# Reading a minibinder's interface with a Fur family regulator

Let's start with an isoleucine. It sits on a helix of our target, a Fur family transcriptional regulator from Lachnospiraceae, where the first and third helices of a 64-residue minibinder both reach it. Tyrosines lie nearby, with lysines and arginines farther out.

Here is the target: MEMIISFKSCEVIYMCQEERFQEVLNQLKKAGYRITEQRKLLLHIILNNEYSSCKEIYYAAKKQDDKVGIATVYRTVQLLEDMELIHKEMVVRI

And here is the starting binder: PSIIELAEELLFPALEEGYLEIAKQTAKNTYKLFKKQGYSKKDLKELRKYLDNFIKEYIEAEQD

The predicted pose of the binder on its target:
Amino acid sequence: MEMIISFKSCEVIYMCQEERFQEVLNQLKKAGYRITEQRKLLLHIILNNEYSSCKEIYYAAKKQDDKVGIATVYRTVQLLEDMELIHKEMVVRI
Amino acid sequence: PSIIELAEELLFPALEEGYLEIAKQTAKNTYKLFKKQGYSKKDLKELRKYLDNFIKEYIEAEQD
Repeated sequence: MEMIISFKSCEVIYMCQEERFQEVLNQLKKAGYRITEQRKLLLHIILNNEYSSCKEIYYAAKKQDDKVGIATVYRTVQLLEDMELIHKEMVVRI
Repeated sequence: PSIIELAEELLFPALEEGYLEIAKQTAKNTYKLFKKQGYSKKDLKELRKYLDNFIKEYIEAEQD
């Protein structure tokens, strides 16, 4: 059983990836969150890897920036879920 | 796999729970386990540094 990331809104599906990234970034700024380079990297990776687990997102991010930490990845995913931009699904294999 | 990759496998369940005290206890238990397993002094020093940073990062991430 594994938690995977899925986009919350159908409207996000119809945007190109750069528009999607900019929209999420703007919503984070409006909510008062600090935008760091690591958060930008994670946002790109998360938004380009729908249906990936947090574990998969972490390893993808670490390939691009070895300084990225596992806690930062999980908390960033939680932040996006709290803002209802993504949700986590439990996947059961038959 | 490196000692860090192995430690991360033990940390994943605590991260899914999302509680700081669970994460802190898991980090302590991970260090004790690897020390008992006879890993080198160099590996244990690397692990300690990683786990200390893991806790620090967890706390900082919650403050946003």

That isoleucine is target I70, covered by the binder's F12, L15 and F54. Every structure and outcome here is computed, with each verdict resting on a predicted interface and none on an experiment. At each step we change the current lead, the best design so far, and compare the variant with it.

## Step 1: E62D

We begin in the binder's tail, where E62 only grazes target R75. For the E62D variant, predicted affinity stays about level with the starting design, which remains the current lead.

The shorter acid forms a salt bridge with R75, while binder D64 loses its bridge to target R34. Perhaps the gain and the loss cancel.

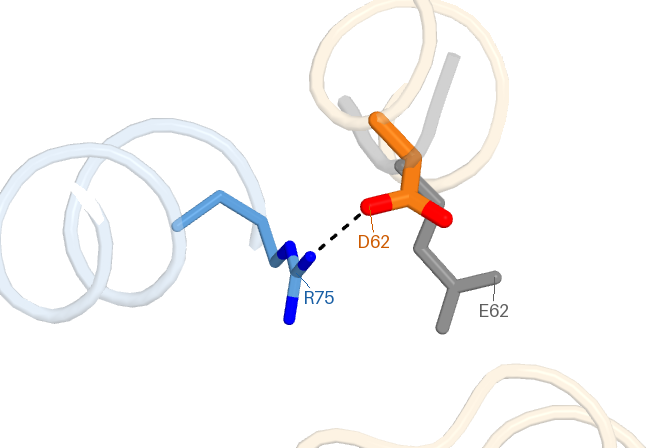
E62D beside target R75, with the old side chain in gray, the new one in orange and the target's residues in blue. In every panel, a dashed line is a polar contact in that particular model; the description keeps to bonds found in a majority of the models.

## Step 2: E62A

Now the same glutamate, at the fringe of target R75, becomes alanine. The binder's modelled hold is neither tighter nor looser, so we keep the starting design.

Alanine also just brushes R75, and binder F12 and E57 lose their packing against target Y59 and T72, respectively. The acid seems to contribute little here.

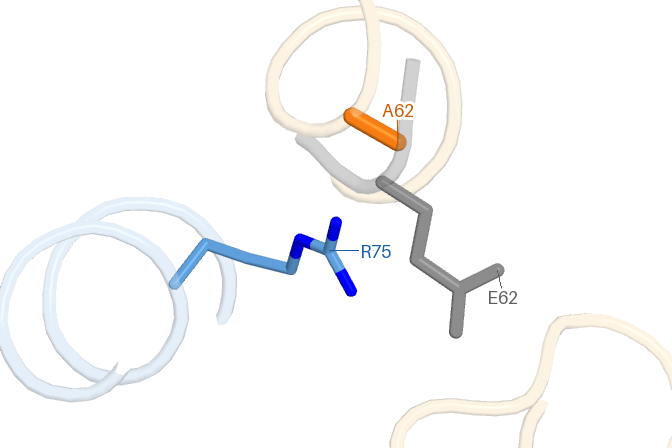
E62A, shown with target R75.

## Step 3: E8W

On the binder's first helix, E8 lies against target Y58 and hydrogen-bonds to it. The binder with E8W is a weaker predicted hit than the current lead, and we set it aside.

The variant has no reliable placement on the target, so we cannot read new contacts. Plausibly, the bulky indole fits poorly and cannot replace glutamate as a hydrogen-bond acceptor.

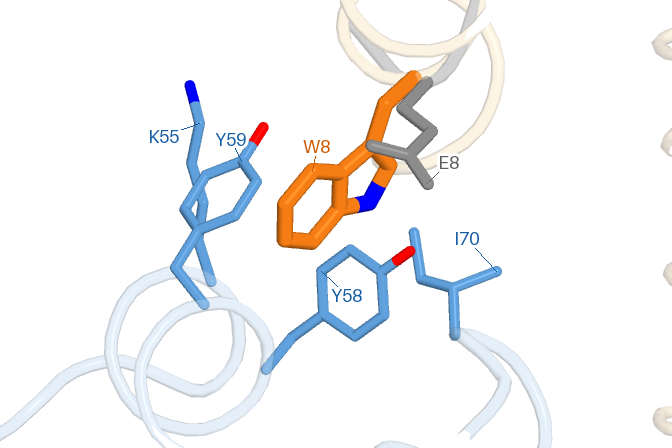
E8W laid onto the earlier design's pose, with target K55, Y58, Y59 and I70.

## Step 4: F12D/L15D

Along that helix, binder F12 nestles among target K55, Y58, Y59, I70 and Y74, and binder L15 shares I70 and Y74. For F12D/L15D, predicted affinity falls, and the current lead stands.

How this variant docks is uncertain. Burying carboxylates against a largely hydrophobic surface is probably costly, though we cannot divide the blame between the changes.

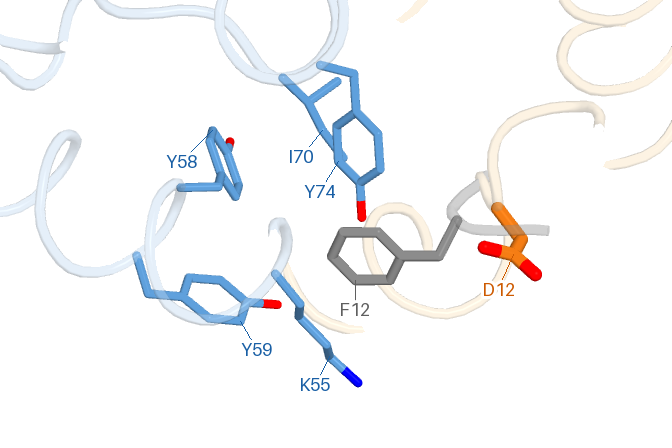
F12D, with the variant laid onto the earlier pose among target K55, Y58, Y59, I70 and Y74.

## Step 5: D64N

The binder's last residue, D64, forms salt bridges with target R34 and R39 and rests against R39. We change it to asparagine, and the modelled hold is tighter. D64N becomes the current lead.

N64 lies against target Y33 and hydrogen-bonds through its backbone to R39, while binder F12 slips off target Y59. Exposed salt bridges often yield little net energy, so a neutral amide may settle more comfortably here.

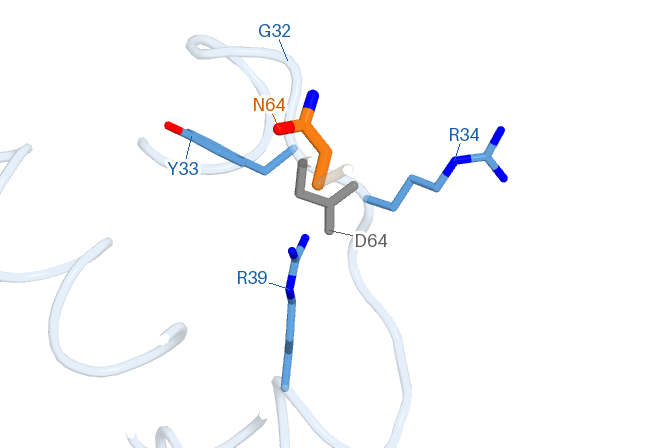
D64N, with target G32, Y33, R34 and R39.

## Step 6: E57S

On the binder's third helix, E57 touches target G69, A71 and T72, hydrogen-bonding to the backbone of G69 and T72 and to T72's side chain. With E57S, we get a weaker predicted hit, so glutamate stays.

No dependable pose emerges. Serine can make hydrogen bonds, but it is probably too short to reach the same partners.

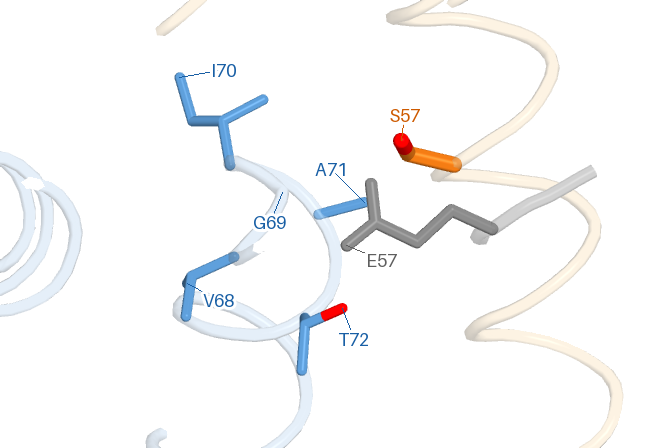
E57S, with target V68, G69, I70, A71 and T72.

## Step 7: E16M

Back on the first helix, the current lead's E16 leans on target Y74 and forms a salt bridge with target K88. For E16M, computed affinity falls, and we drop the change.

Methionine touches target M3 instead. Binder E8 picks up target I70, but binder F12 loses target Y74, and binder Y58 loses target R75. The new packing apparently cannot repay the lost charge pair and these other contacts.

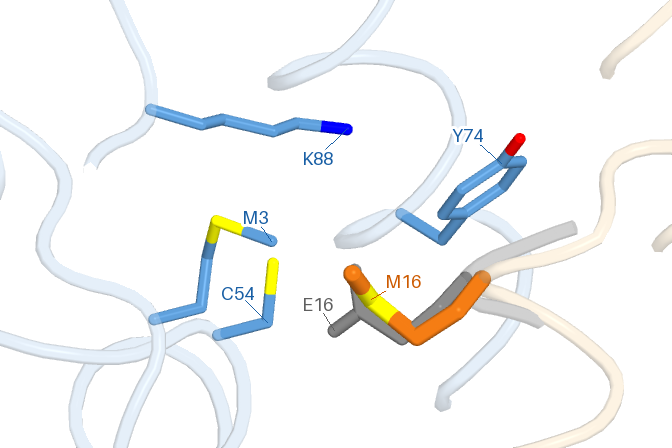
E16M among target M3, C54, Y74 and K88.

## Step 8: E16L

What about leucine in place of that glutamate, which touches target Y74 and pairs with target K88? The predicted hold is looser, and E16 stays.

Leucine preserves the Y74 contact but cannot pair with lysine, which suggests that packing alone is insufficient. A salt bridge that the current lead makes between binder E62 and target R75 also disappears.

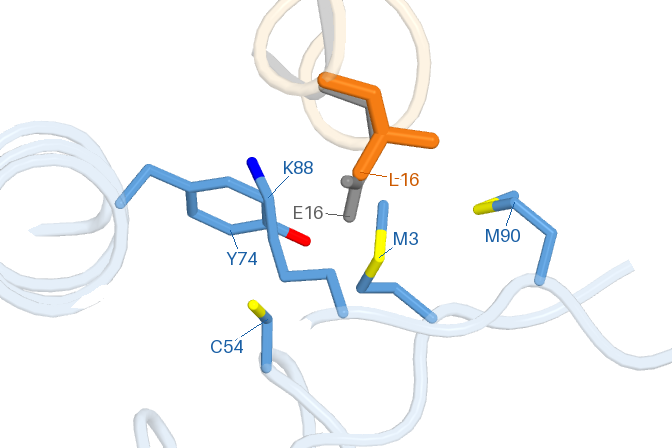
E16L among target M3, C54, Y74, K88 and M90.

## Step 9: E62A

We revisit E62A, now in a binder that carries N64 and whose E62 is paired with target R75. The prediction is a comparable hit, leaving the current lead in place.

Alanine hardly reaches R75, while binder N64 gains a hydrogen bond to the backbone of target G32. The bridge may be worth little, or the new bond may offset its loss.

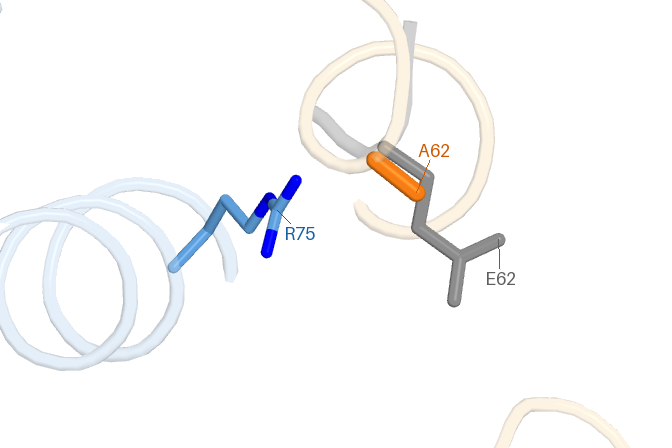
E62A next to target R75.

## Step 10: A23I/E62A

Here E62A comes with A23I. Binder A23, on the second helix, has no consistent target contact, and E62 bridges to target R75. For this variant, predicted affinity rises, and both changes enter the current lead.

I23 likewise makes no lasting contact, and A62 only skims R75. Binder E9 gains a hydrogen bond to target Y59, binder F12 regains that ring, and binder E16 hydrogen-bonds to target Y74. Binder E57 gives up contacts with target G69 and A71. Since E62A alone is about neutral, A23I seems to make the difference, alone or jointly, perhaps by adjusting how the binder's helices pack.

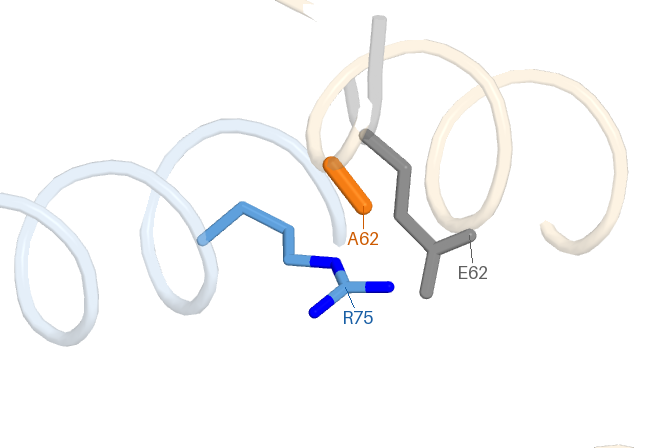
The E62A change of this pair, with target R75.

## Step 11: Y58W

The binder has its own Y58, on the third helix, lying against target A71 and R75, with a hydrogen bond from its backbone to R75. Change it to tryptophan, and the modelled hold loosens. We keep tyrosine.

Tryptophan retains those contacts and adds target Y74, and binder E8 gains target I70. The contacts do not explain this result.

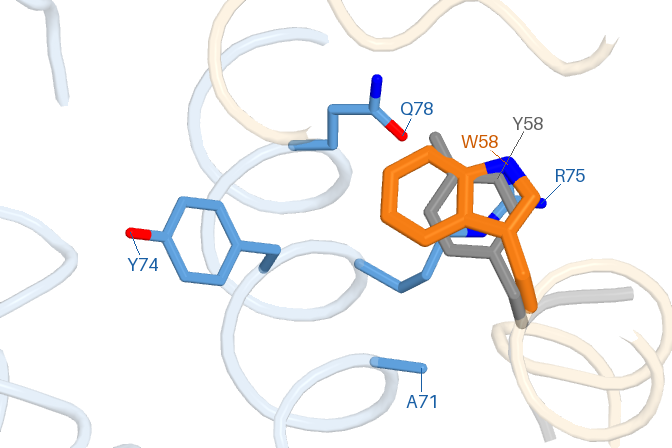
Binder Y58W, with target A71, Y74, R75 and Q78.

## Step 12: Y58H

The same tyrosine, over target A71 and R75, now becomes histidine. This binder is a far weaker predicted hit than the current lead and goes no further.

Histidine scarcely meets A71 and loses R75, although binder E57 recovers contacts with target G69 and A71. The smaller, more polar ring probably covers this surface poorly. Since tryptophan also loses, fit seems to matter more than size alone.

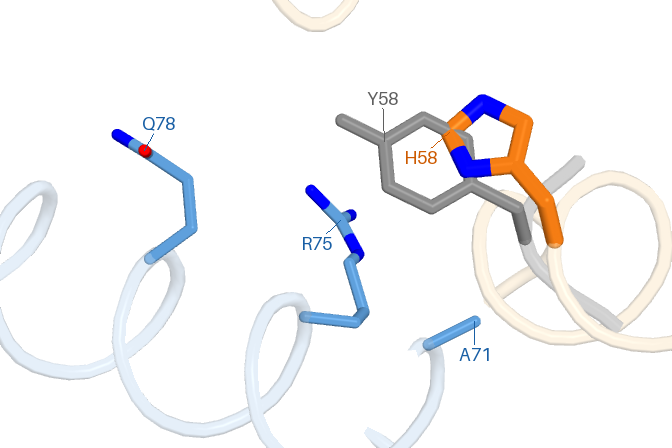
Binder Y58H, with target A71, R75 and Q78.

## Step 13: F54V

One helical turn back, binder F54 rests on target I70 and A71. For F54V, predicted affinity rises, and we have a new current lead.

Valine keeps only I70. Elsewhere, binder E8 reaches target I70, binder E57 meets target G69, and binder E16 trades its hydrogen bond with target Y74 for the bridge to K88. Binder Y58 loses its backbone bond to target R75. A smaller hydrophobic group may let the neighbouring side chains seat better.

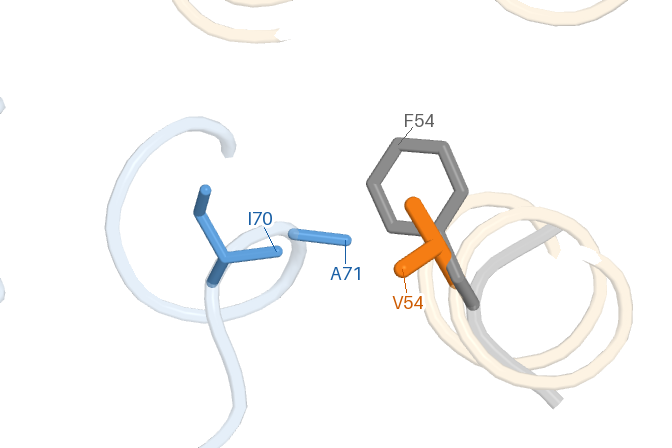
F54V beside target I70 and A71.

## Step 14: E16Q

Binder E16 now touches target M3 and Y74 and pairs with K88. We change it to glutamine, and the computed hold is looser, so the current lead is unchanged.

Glutamine keeps only Y74. It has nearly glutamate's shape without the charge, so, taken with methionine and leucine, it suggests that the negative charge matters.

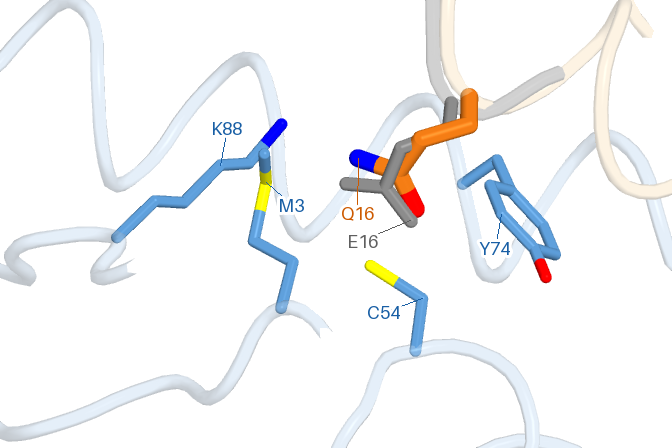
E16Q among target M3, C54, Y74 and K88.

## Step 15: Y50W/N64E

Binder Y50, on the third helix, grazes target Y58 and I70. Binder N64 touches target Y33 and makes hydrogen bonds with G32 and R34. The binder with Y50W/N64E is a weaker predicted hit, and neither change is kept.

W50 settles against I70 and E64 bridges to target R39, but binder E8 loses I70 and binder E57 loses its hydrogen bond and packing with target A71. A penalty for the acid would agree with D64N, though either change could be responsible.

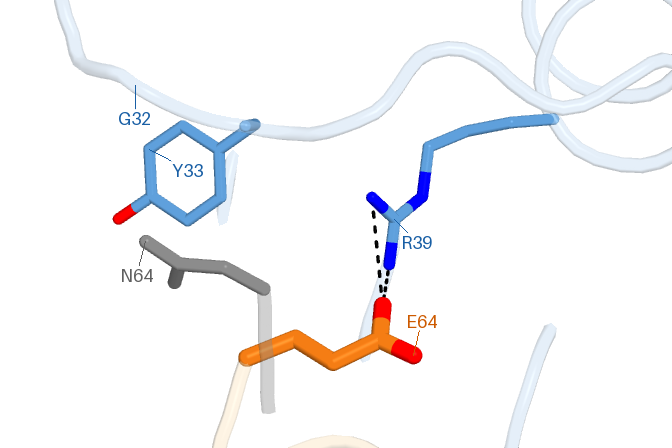
The N64E change of this pair, with target G32, Y33 and R39.

## Step 16: L15P

On the first helix, binder L15 currently covers target I70, A71 and Y74. For L15P, predicted affinity falls steeply, and leucine stays.

The variant cannot be placed with confidence. Proline lacks the backbone hydrogen that a helix needs for bonding, so it probably distorts the helix as well as removing leucine's packing.

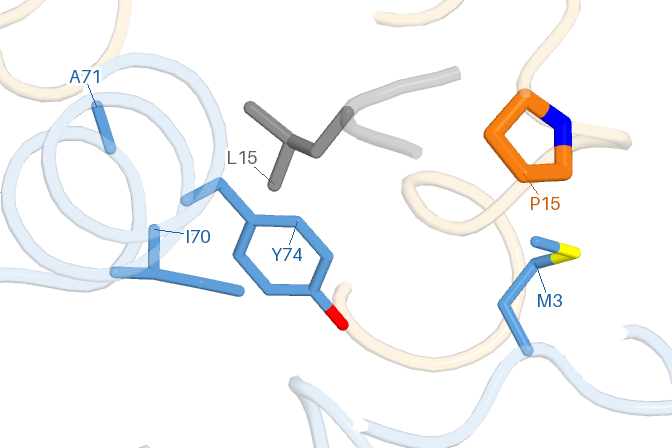
L15P laid onto the earlier design's pose, with target M3, I70, A71 and Y74.

## Step 17: A62W

In the binder's tail, A62 makes only glancing contact with target R75. We change it to tryptophan, and the modelled hold tightens. A62W joins the current lead.

The indole fits among target L28, Y33, I35, R39, T76 and L79, with a hydrogen bond to T76. The backbones of binder G18, Y58 and N64 bond to target Q78, R75 and the R34 backbone, respectively, while N64 leaves target G32 and Y33. Tryptophan seems to fill a largely hydrophobic pocket that glutamate, aspartate and alanine all leave empty.

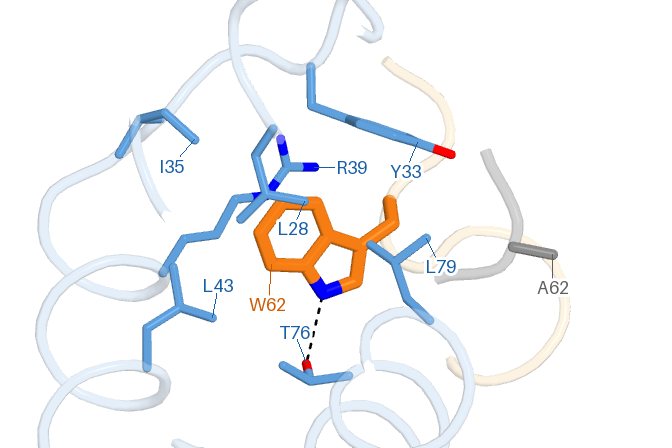
A62W, with the old binder laid onto the new pose, among target L28, Y33, I35, R39, L43, T76 and L79.

## What this target wants from a binder

The best design of the series carries A23I/F54V/E62W/D64N. It ranks far above the start in predicted binding, and its interface is modelled with confidence.

Here is its sequence: PSIIELAEELLFPALEEGYLEIIKQTAKNTYKLFKKQGYSKKDLKELRKYLDNVIKEYIEAWQN

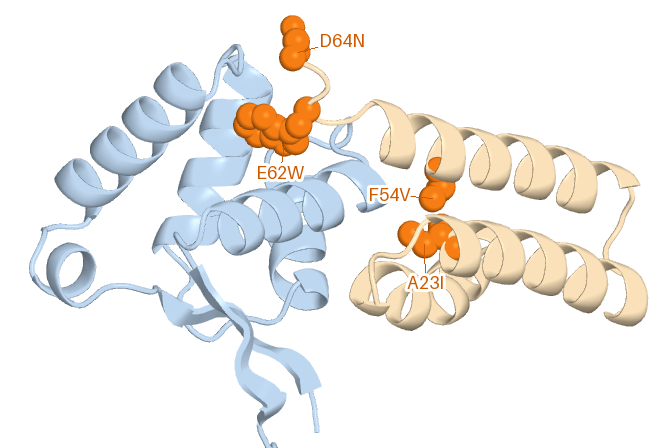
The whole final complex, with the target pale blue, the binder pale orange and the side chains that differ from the start as orange spheres.

So we return to our isoleucine. The predictions favor hydrophobic cover over target I70 and Y74 from binder F12 and L15, with a compact valine at binder position 54. They favor tyrosine at binder position 58, against target A71 and R75, and tryptophan at position 62, in the pocket beside target I35 and L79.

Around that core, they favor glutamates with specific partners: binder E8 with target Y58, binder E16 with target K88, and binder E57 with target T72. Binder E9 pairs with target K55, though no step tests it. Asparagine is preferred to aspartate at binder position 64, and isoleucine at 23 appears to help indirectly.

On the binder, the predictions argue against putting acids at both 12 and 15, proline at 15, a neutral residue at 16, serine at 57 or histidine at 58. They also favor bulk selectively: tryptophan improves predicted binding at 62, where it finds a pocket, and weakens it at 8 and 58.